# Fitting a nanobody to a DJ-1/PfpI family protein

Let's begin with a proline. It sits in a loop of our target, a DJ-1/PfpI family protein from Pseudomonadota, just after a glutamate and just before a glycine and a second proline. Our binder is a nanobody, and we follow it as a script makes replacements, always in the best design so far. The structures are computed, not measured, so every effect on binding is a prediction.

The target, possibly one domain of the protein: MSPPRPHQVVAIAYDRLCTFEFGCVTELFALERPELGVDWYRFAVCAIEPGPLRAAGGITVSAPHKLAMLDRADTIIIPGWRDPDELPPAALLKKLRAAYARGARLCSIC

The starting nanobody: DVQLQESGGGLVQAGGSLRLSCAASGSLLSFDYLGWWRQAPGKEREFVARINPADYTYLADSVKGRFTISIDSAENTLALQMNRLKPEDTAVYYCFAWDDGDYWGQGTQVTVSS

Structure prediction before any mutation:
Amino acid sequence: MSPPRPHQVVAIAYDRLCTFEFGCVTELFALERPELGVDWYRFAVCAIEPGPLRAAGGITVSAPHKLAMLDRADTIIIPGWRDPDELPPAALLKKLRAAYARGARLCSIC
Amino acid sequence: DVQLQESGGGLVQAGGSLRLSCAASGSLLSFDYLGWWRQAPGKEREFVARINPADYTYLADSVKGRFTISIDSAENTLALQMNRLKPEDTAVYYCFAWDDGDYWGQGTQVTVSS
Repeated sequence: MSPPRPHQVVAIAYDRLCTFEFGCVTELFALERPELGVDWYRFAVCAIEPGPLRAAGGITVSAPHKLAMLDRADTIIIPGWRDPDELPPAALLKKLRAAYARGARLCSIC
Repeated sequence: DVQLQESGGGLVQAGGSLRLSCAASGSLLSFDYLGWWRQAPGKEREFVARINPADYTYLADSVKGRFTISIDSAENTLALQMNRLKPEDTAVYYCFAWDDGDYWGQGTQVTVSS
């Protein structure tokens, strides 16, 4: 029996984006599956910080959603991180702790 | 909730300098990001500079090498030092703070004459 609602996957986008890891996430989750006739997942991207998000090759990305989208996520994907010595924004950590407390799955790609 | 107020705008000749300040009613260090945006007549508001409390900065390419952003934690002010000003820098400059909510100042006019 199908679940009553689609599973919501949300990936974060951030400045100095690990572009390879982010690309892997979009290839896996953003591809449409029209041959299945059922939407088992919904996929969204949110920006975790204001302003331009730089990526490899001198490109800039923008995300359709803001940090509040994490409140709706059943799975949150963190595609790498720009600098292991840099703490994430406090607003992101607050959202991740709330997601963990409600039982959302937190995944990272290194 | 948090009030932001810019000062230091005005009229300056090309090649000149101005220093903008932004005062806040609450601690600036409580925000994840602070910054400056600007809006020229007939154009969309554009990003100028961003800083976080650990002094990581990001400047738009158009101002890189000419502008410097900084926080004075003792005075609880955000500053934008603008050097080698050009006529295309003419705009209303807005102080910006972010903690998952957007907080904007009222703006201060900077006019650079040729």

Numbering runs sequentially along each chain, without an antibody scheme. Our proline is the target's P50. Replacements are always in the binder, and the residues they touch belong to the target.

## 1. R50Q, F96D and D102G

The binder's R50, in CDR2, forms a salt bridge with D15 and a hydrogen bond to the P50 backbone. In CDR3, F96 rests on P50 and D102 grazes K66.

There is reason to expect that these replacements make binding much weaker. The variant finds no reliable pose. Losing the salt bridge or putting a charge against proline could each explain that.

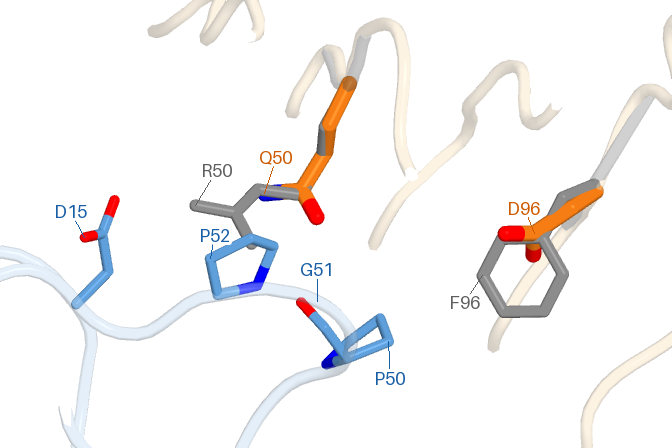
R50Q and F96D overlaid on the earlier pose near target D15 and P50, with old side chains gray, new ones orange and target residues blue. The close-ups each come from a single predicted structure, whose polar contacts are dashed; only those that persist from model to model count as bonds in the text.

## 2. D32N, F96W and D100E

D32, in CDR1, hydrogen-bonds to the backbone of A90 and A91 in a target helix. F96 lies on P50, while D100, in CDR3, touches L67 and pairs with K95.

With these replacements in place, the modelled binder appears to fall far behind. No dependable pose emerges. Neutral asparagine may hold the helix backbone less well, or tryptophan may crowd P50.

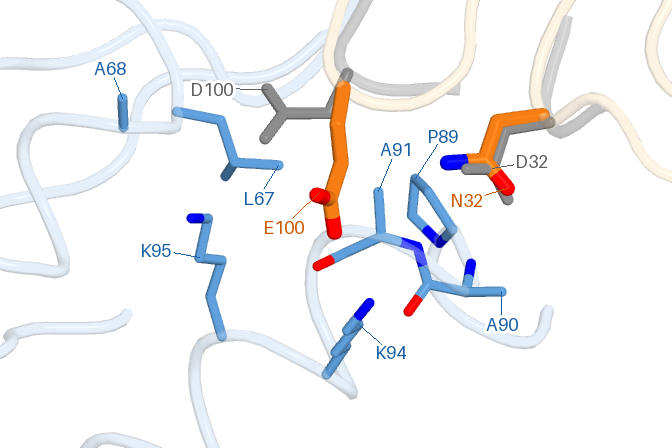
D32N and D100E overlaid on the earlier pose near target A90, A91 and K95.

## 3. F31M, D55G and Y56N

F31 in CDR1 and D55 in CDR2 make no lasting contact. Y56, also in CDR2, leans on E86.

I'd call this set about neutral for predicted binding, and we leave it behind. N56 only brushes E86, and the binder's R50 gains a hydrogen bond to the P52 backbone. The tyrosine seems dispensable.

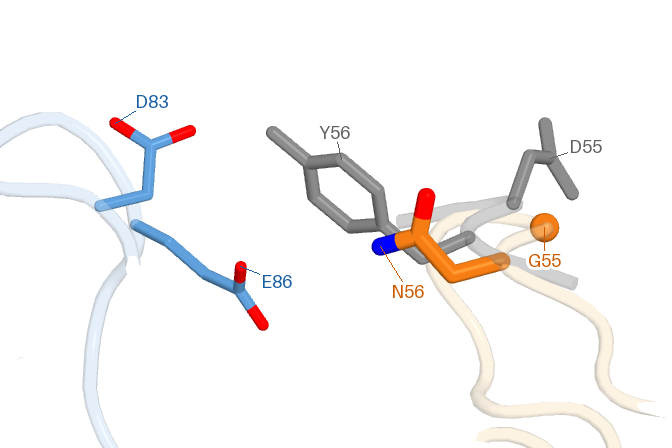
Y56N and D55G, with target D83 and E86.

## 4. N52D, Y56R and W98F

N52, in CDR2, grazes E86, which Y56 also touches. W98, in CDR3, covers E49, P50 and A91.

This variant probably binds far less strongly, according to the prediction. It has no trustworthy pose, so contacts cannot tell us which replacement is responsible.

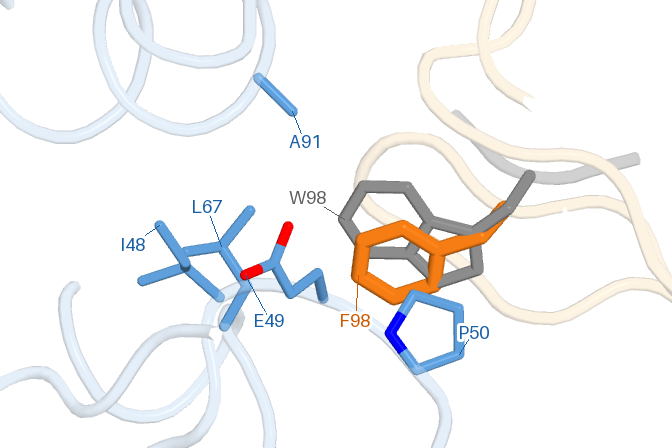
W98F, with target E49, P50 and A91.

## 5. Y56N and Y58W

Y56 sits against E86, and Y58, in CDR2, lies across the target's P52 and R54.

The modelled variant looks like neither a better nor a worse binder, so we keep the starting design. W58 covers the same residues, and N56 again skims E86. Position 58 apparently accepts a larger ring.

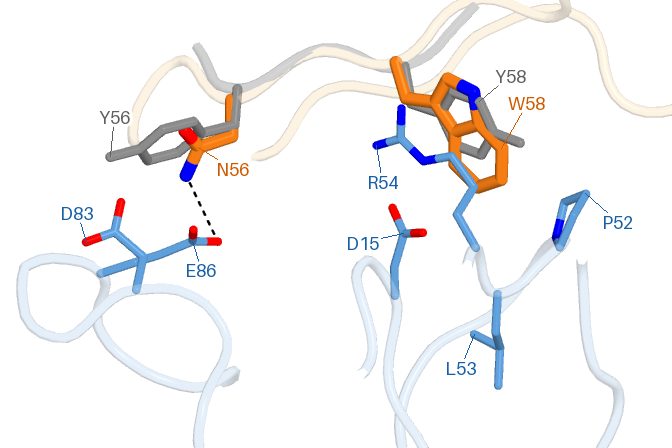
Y58W and Y56N, with target P52, R54 and E86.

## 6. D32A, Y33F and D102G

D32 holds the helix backbone, and D102 skims K66. Y33, in CDR1, contacts E49, P50 and P89 and hydrogen-bonds to E49 and R82.

In silico, these replacements should lower affinity sharply. No convincing pose forms. Alanine cannot make D32's side-chain hydrogen bonds, which makes it a suspect, though nothing isolates it.

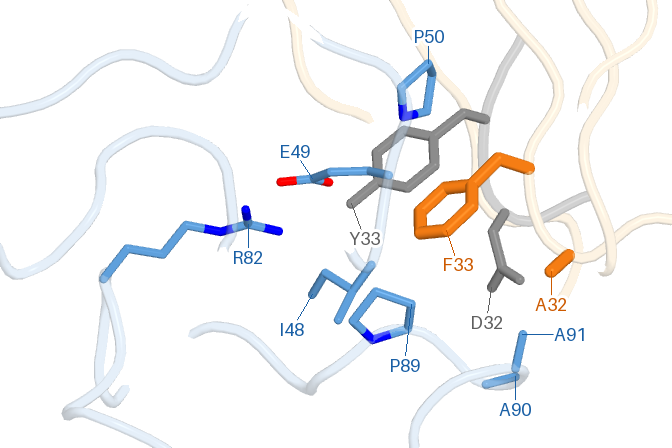
Y33F and D32A, with target E49, P50, A90 and A91.

## 7. Y33H, Y58W and D99Y

Y33 spans E49, P50 and P89, and Y58 covers the target's P52 and R54. D99, in CDR3, just reaches A91.

There is reason to expect much weaker binding here, and the pose is unresolved. Since Y58W was tolerated earlier, I suspect the smaller, polar H33 or the bulky Y99.

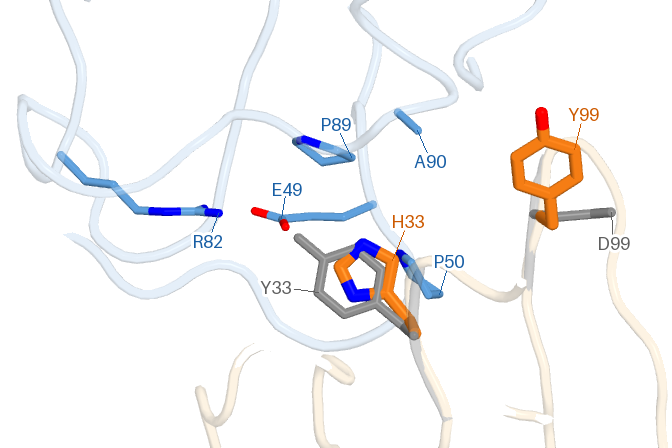
Y33H and D99Y overlaid on the earlier pose near target E49, P50 and P89.

## 8. D55Y, W98Q and D100E

D55 has no steady partner. W98 covers E49, P50 and A91, and D100 touches L67 and pairs with K95.

With these replacements in place, the modelled binder appears to outbind the starting design, and it becomes the best design so far.

Q98 keeps contact with P50, and Y55 stays free. E100 settles on A91 and K94, forming a salt bridge with that lysine. The binder's R50 adds packing on D15 and E49 and a bond to the P52 backbone, while Y33 loses R82. Perhaps glutamate's extra reach suits the helix, though credit belongs to the set.

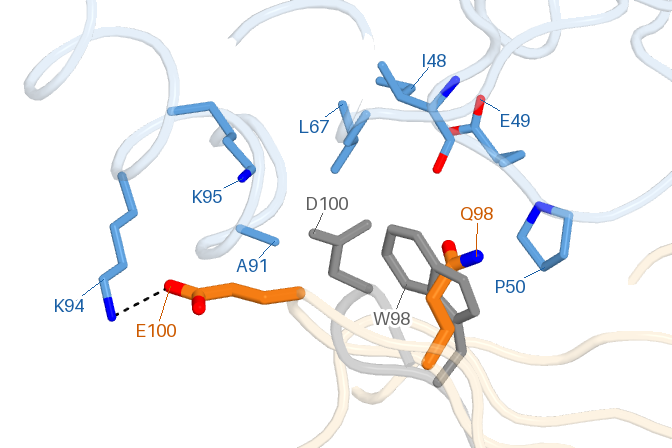
W98Q and D100E, with target P50, A91, K94 and K95.

## 9. Y33F, A54R and Y58F

Y33 hydrogen-bonds to E49 and lies against E49, P50 and P89. The binder's A54, in CDR2, has no steady contact, and Y58 covers the target's P52 and R54.

I'd call this set a winner for predicted binding, and we carry it forward.

Both phenylalanines preserve the packing, and the new arginine grazes L87. Y56 now hydrogen-bonds to E49, while Y55 reaches E86 and the L87 backbone. I infer that the rings at 33 and 58 matter more than their hydroxyls, and that Y33F alone probably did not sink variant 6.

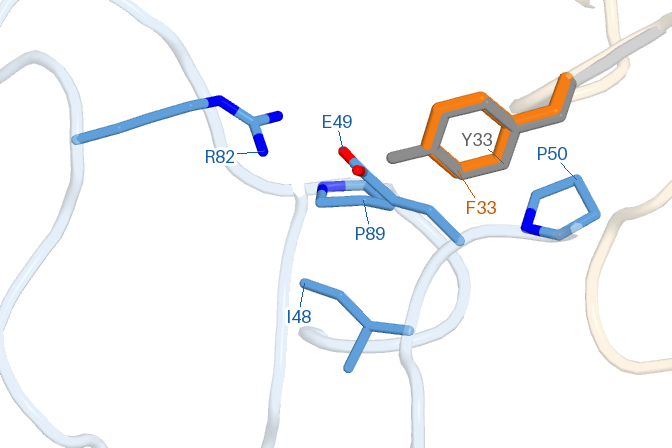
Y33F, with target E49, P50 and P89.

## 10. F33Y, R54A and F58E

F33 lies on E49, P50 and P89, and the binder's R54 brushes L87. F58 covers the target's P52 and R54.

The prediction is that this variant probably binds far less strongly than the best design so far.

The pose shifts. E58 pairs with the target's R16 and R54, but leaves P52 and approaches the like-charged D15. Y33 bonds to E49 but loses both prolines, and the binder's R50 loses its bond to the P50 backbone. The other two replacements restore starting residues, so F58E is the likeliest cause: salt bridges seem a poor substitute for this ring.

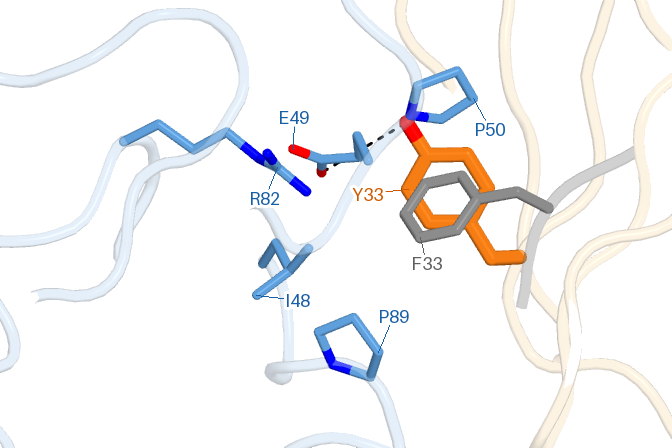
F33Y, with target E49, P50 and P89.

## 11. Y56D and F96Y

Y56 hydrogen-bonds to E49, and F96 rests on P50.

The modelled variant looks like a better binder, and it becomes the best design so far.

D56 forms salt bridges with the target's R16 and R54, despite the nearby D15. Y96 stays on P50 and hydrogen-bonds to K66. F33 and Q98 both reach I48, while Y55 loses its contacts. Either replacement may help, but notice that an acid now meets the arginines with the ring at 58 still in place.

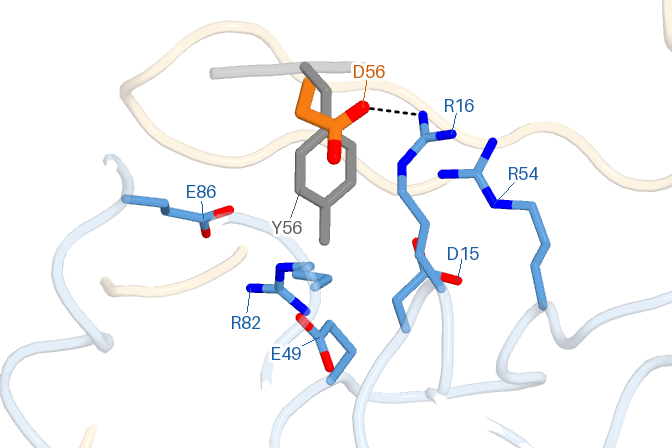
Y56D, with target D15, R16 and R54.

## 12. R54K, F58L and E100G

The binder's R54 now grazes E86. F58 covers the target's P52 and R54, and E100 holds A91 and K94.

In silico, these replacements should lower affinity. L58 keeps the same partners, but K54 has none and G100 gives up the salt bridge. Q98 loses I48 and P50, and Y96 loses its bond to K66. Glycine may loosen CDR3 as a whole.

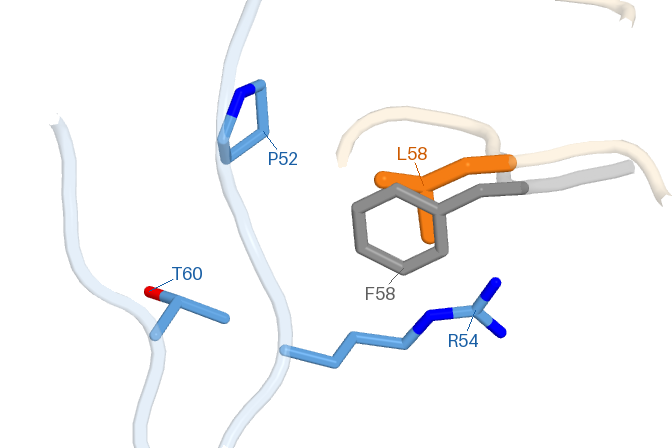
F58L, with target P52, R54 and T60.

## 13. F33L, R50V and T57Q

F33 spans I48, E49, P50 and P89. The binder's R50 pairs with D15 and bonds to the backbone of P50 and P52. T57, in CDR2, skims the target's R54.

There is reason to expect far weaker binding, and no credible pose remains. Valine can make none of the arginine's side-chain bonds. Both variants lacking that arginine lose their pose, although each carries other replacements.

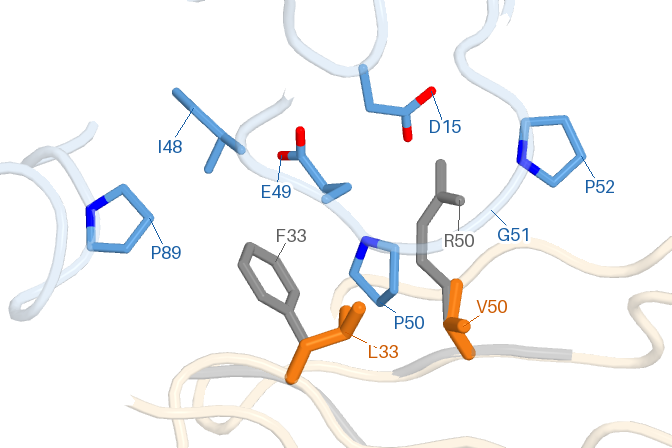
R50V and F33L overlaid on the earlier pose near target D15, P50 and P52.

## 14. F58V, Y96I and D102S

F58 covers the target's P52 and R54. Y96 touches P50 and bonds to K66, with which D102 now forms a salt bridge.

With these replacements in place, the modelled binder appears to trail the best design so far badly. V58 leaves P52, only brushing the target's D15 and R54, and neither I96 nor S102 keeps a steady contact. These shorter side chains probably cannot reach the prolines or the lysine.

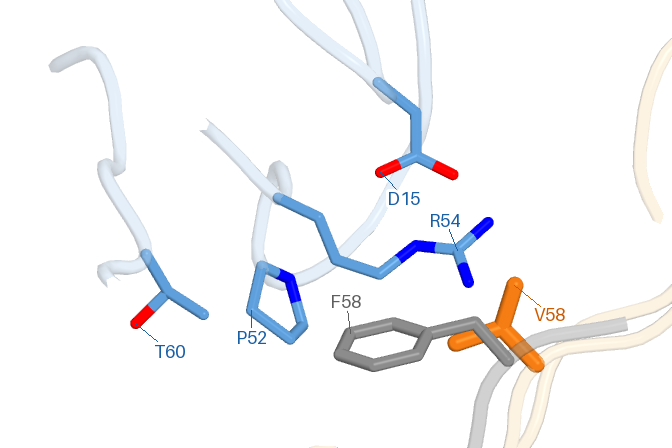
F58V, with target D15, P52 and R54.

## 15. D32E, D56N and D102E

D32 touches P89 and bonds to the helix backbone. D56 pairs with the target's R16 and R54, and D102 with K66.

I'd call this set a loser for predicted binding. E32 and E102 keep their predecessors' bonds, but N56 has no steady partner. F33 also slips off P89, E100 off A91, and Y96 loses its bond to K66. The missing charge at 56 is a plausible cause, though E32 may contribute.

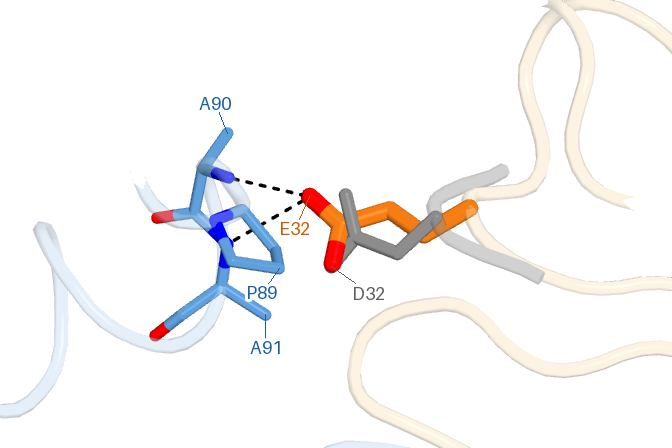
D32E, with target P89, A90 and A91.

## 16. L28I and D102E

L28, in CDR1, has no lasting contact, and D102 pairs with K66.

This variant probably binds about as strongly, by prediction, and we do not adopt it. I28 stays free, and E102 keeps the salt bridge while Y96 loses its hydrogen bond. Either acid seems to serve, which points to the other replacements in variant 15.

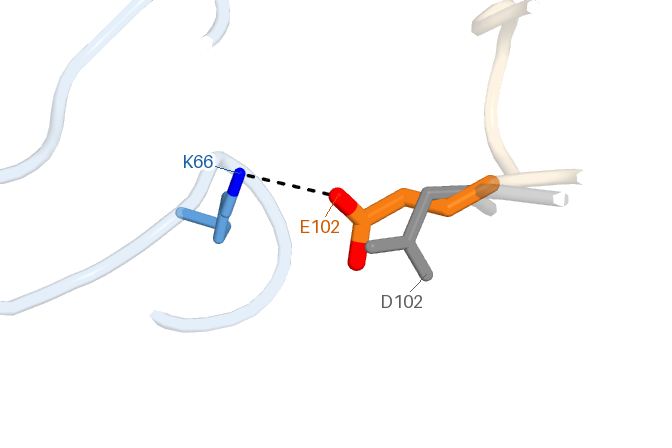
D102E, with target K66.

## 17. F33Y, R54S and Y96F

F33 spans I48, E49, P50 and P89, and the binder's R54 skims E86. Y96 touches P50 and bonds to K66.

The modelled variant looks like a worse binder than the best design so far. Y33 bonds to E49, but both it and Q98 lose I48. S54 is unengaged, and F96 keeps only P50. Losing the K66 bond cost little in variant 16, so the retreat from I48 may matter more.

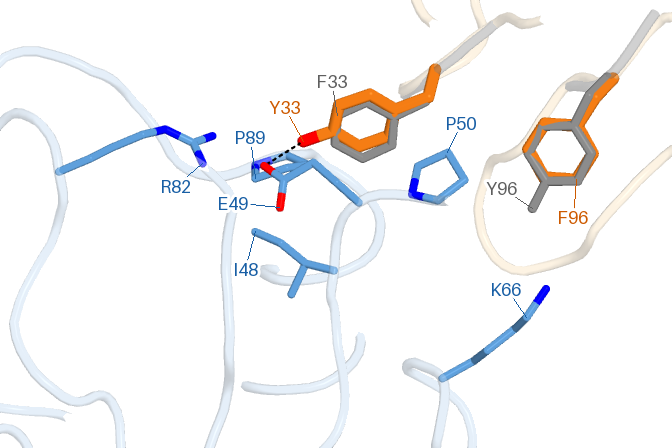
F33Y and Y96F, with target I48, E49, P50 and K66.

## What this target wants

The overall best is variant 11, carrying Y33F, A54R, D55Y, Y56D, Y58F, F96Y, W98Q and D100E. It has a confidently modelled interface and is predicted to bind far better than the starting design.

Its sequence: DVQLQESGGGLVQAGGSLRLSCAASGSLLSFDFLGWWRQAPGKEREFVARINPRYDTFLADSVKGRFTISIDSAENTLALQMNRLKPEDTAVYYCYAQDEGDYWGQGTQVTVSS

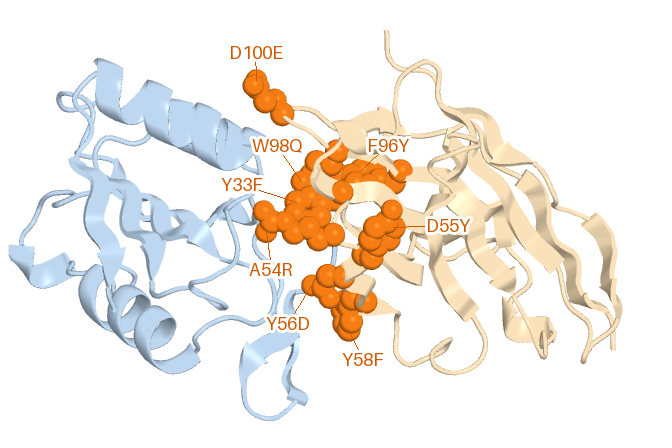
The final complex, with the target pale blue, the binder pale orange and side chains that differ from the start as orange spheres.

So we return to our proline. The predictions favor surrounding the target's P50 with the binder's F33, Y96, Q98 and framework W37, and covering P52 with framework F47 and a ring at 58. They favor keeping the binder's R50, which engages both D15 and the loop backbone.

Around that core they favor acids: D32 at the helix backbone, D56 at the target's R16 and R54, E100 at K94, and either acid at 102 for K66.

Most replacements came in groups, so the cautions are inferences. The predictions argue against stripping these charges, putting an acid at 58 or 96, or trading the rings at 33, 58 and 96 for smaller side chains.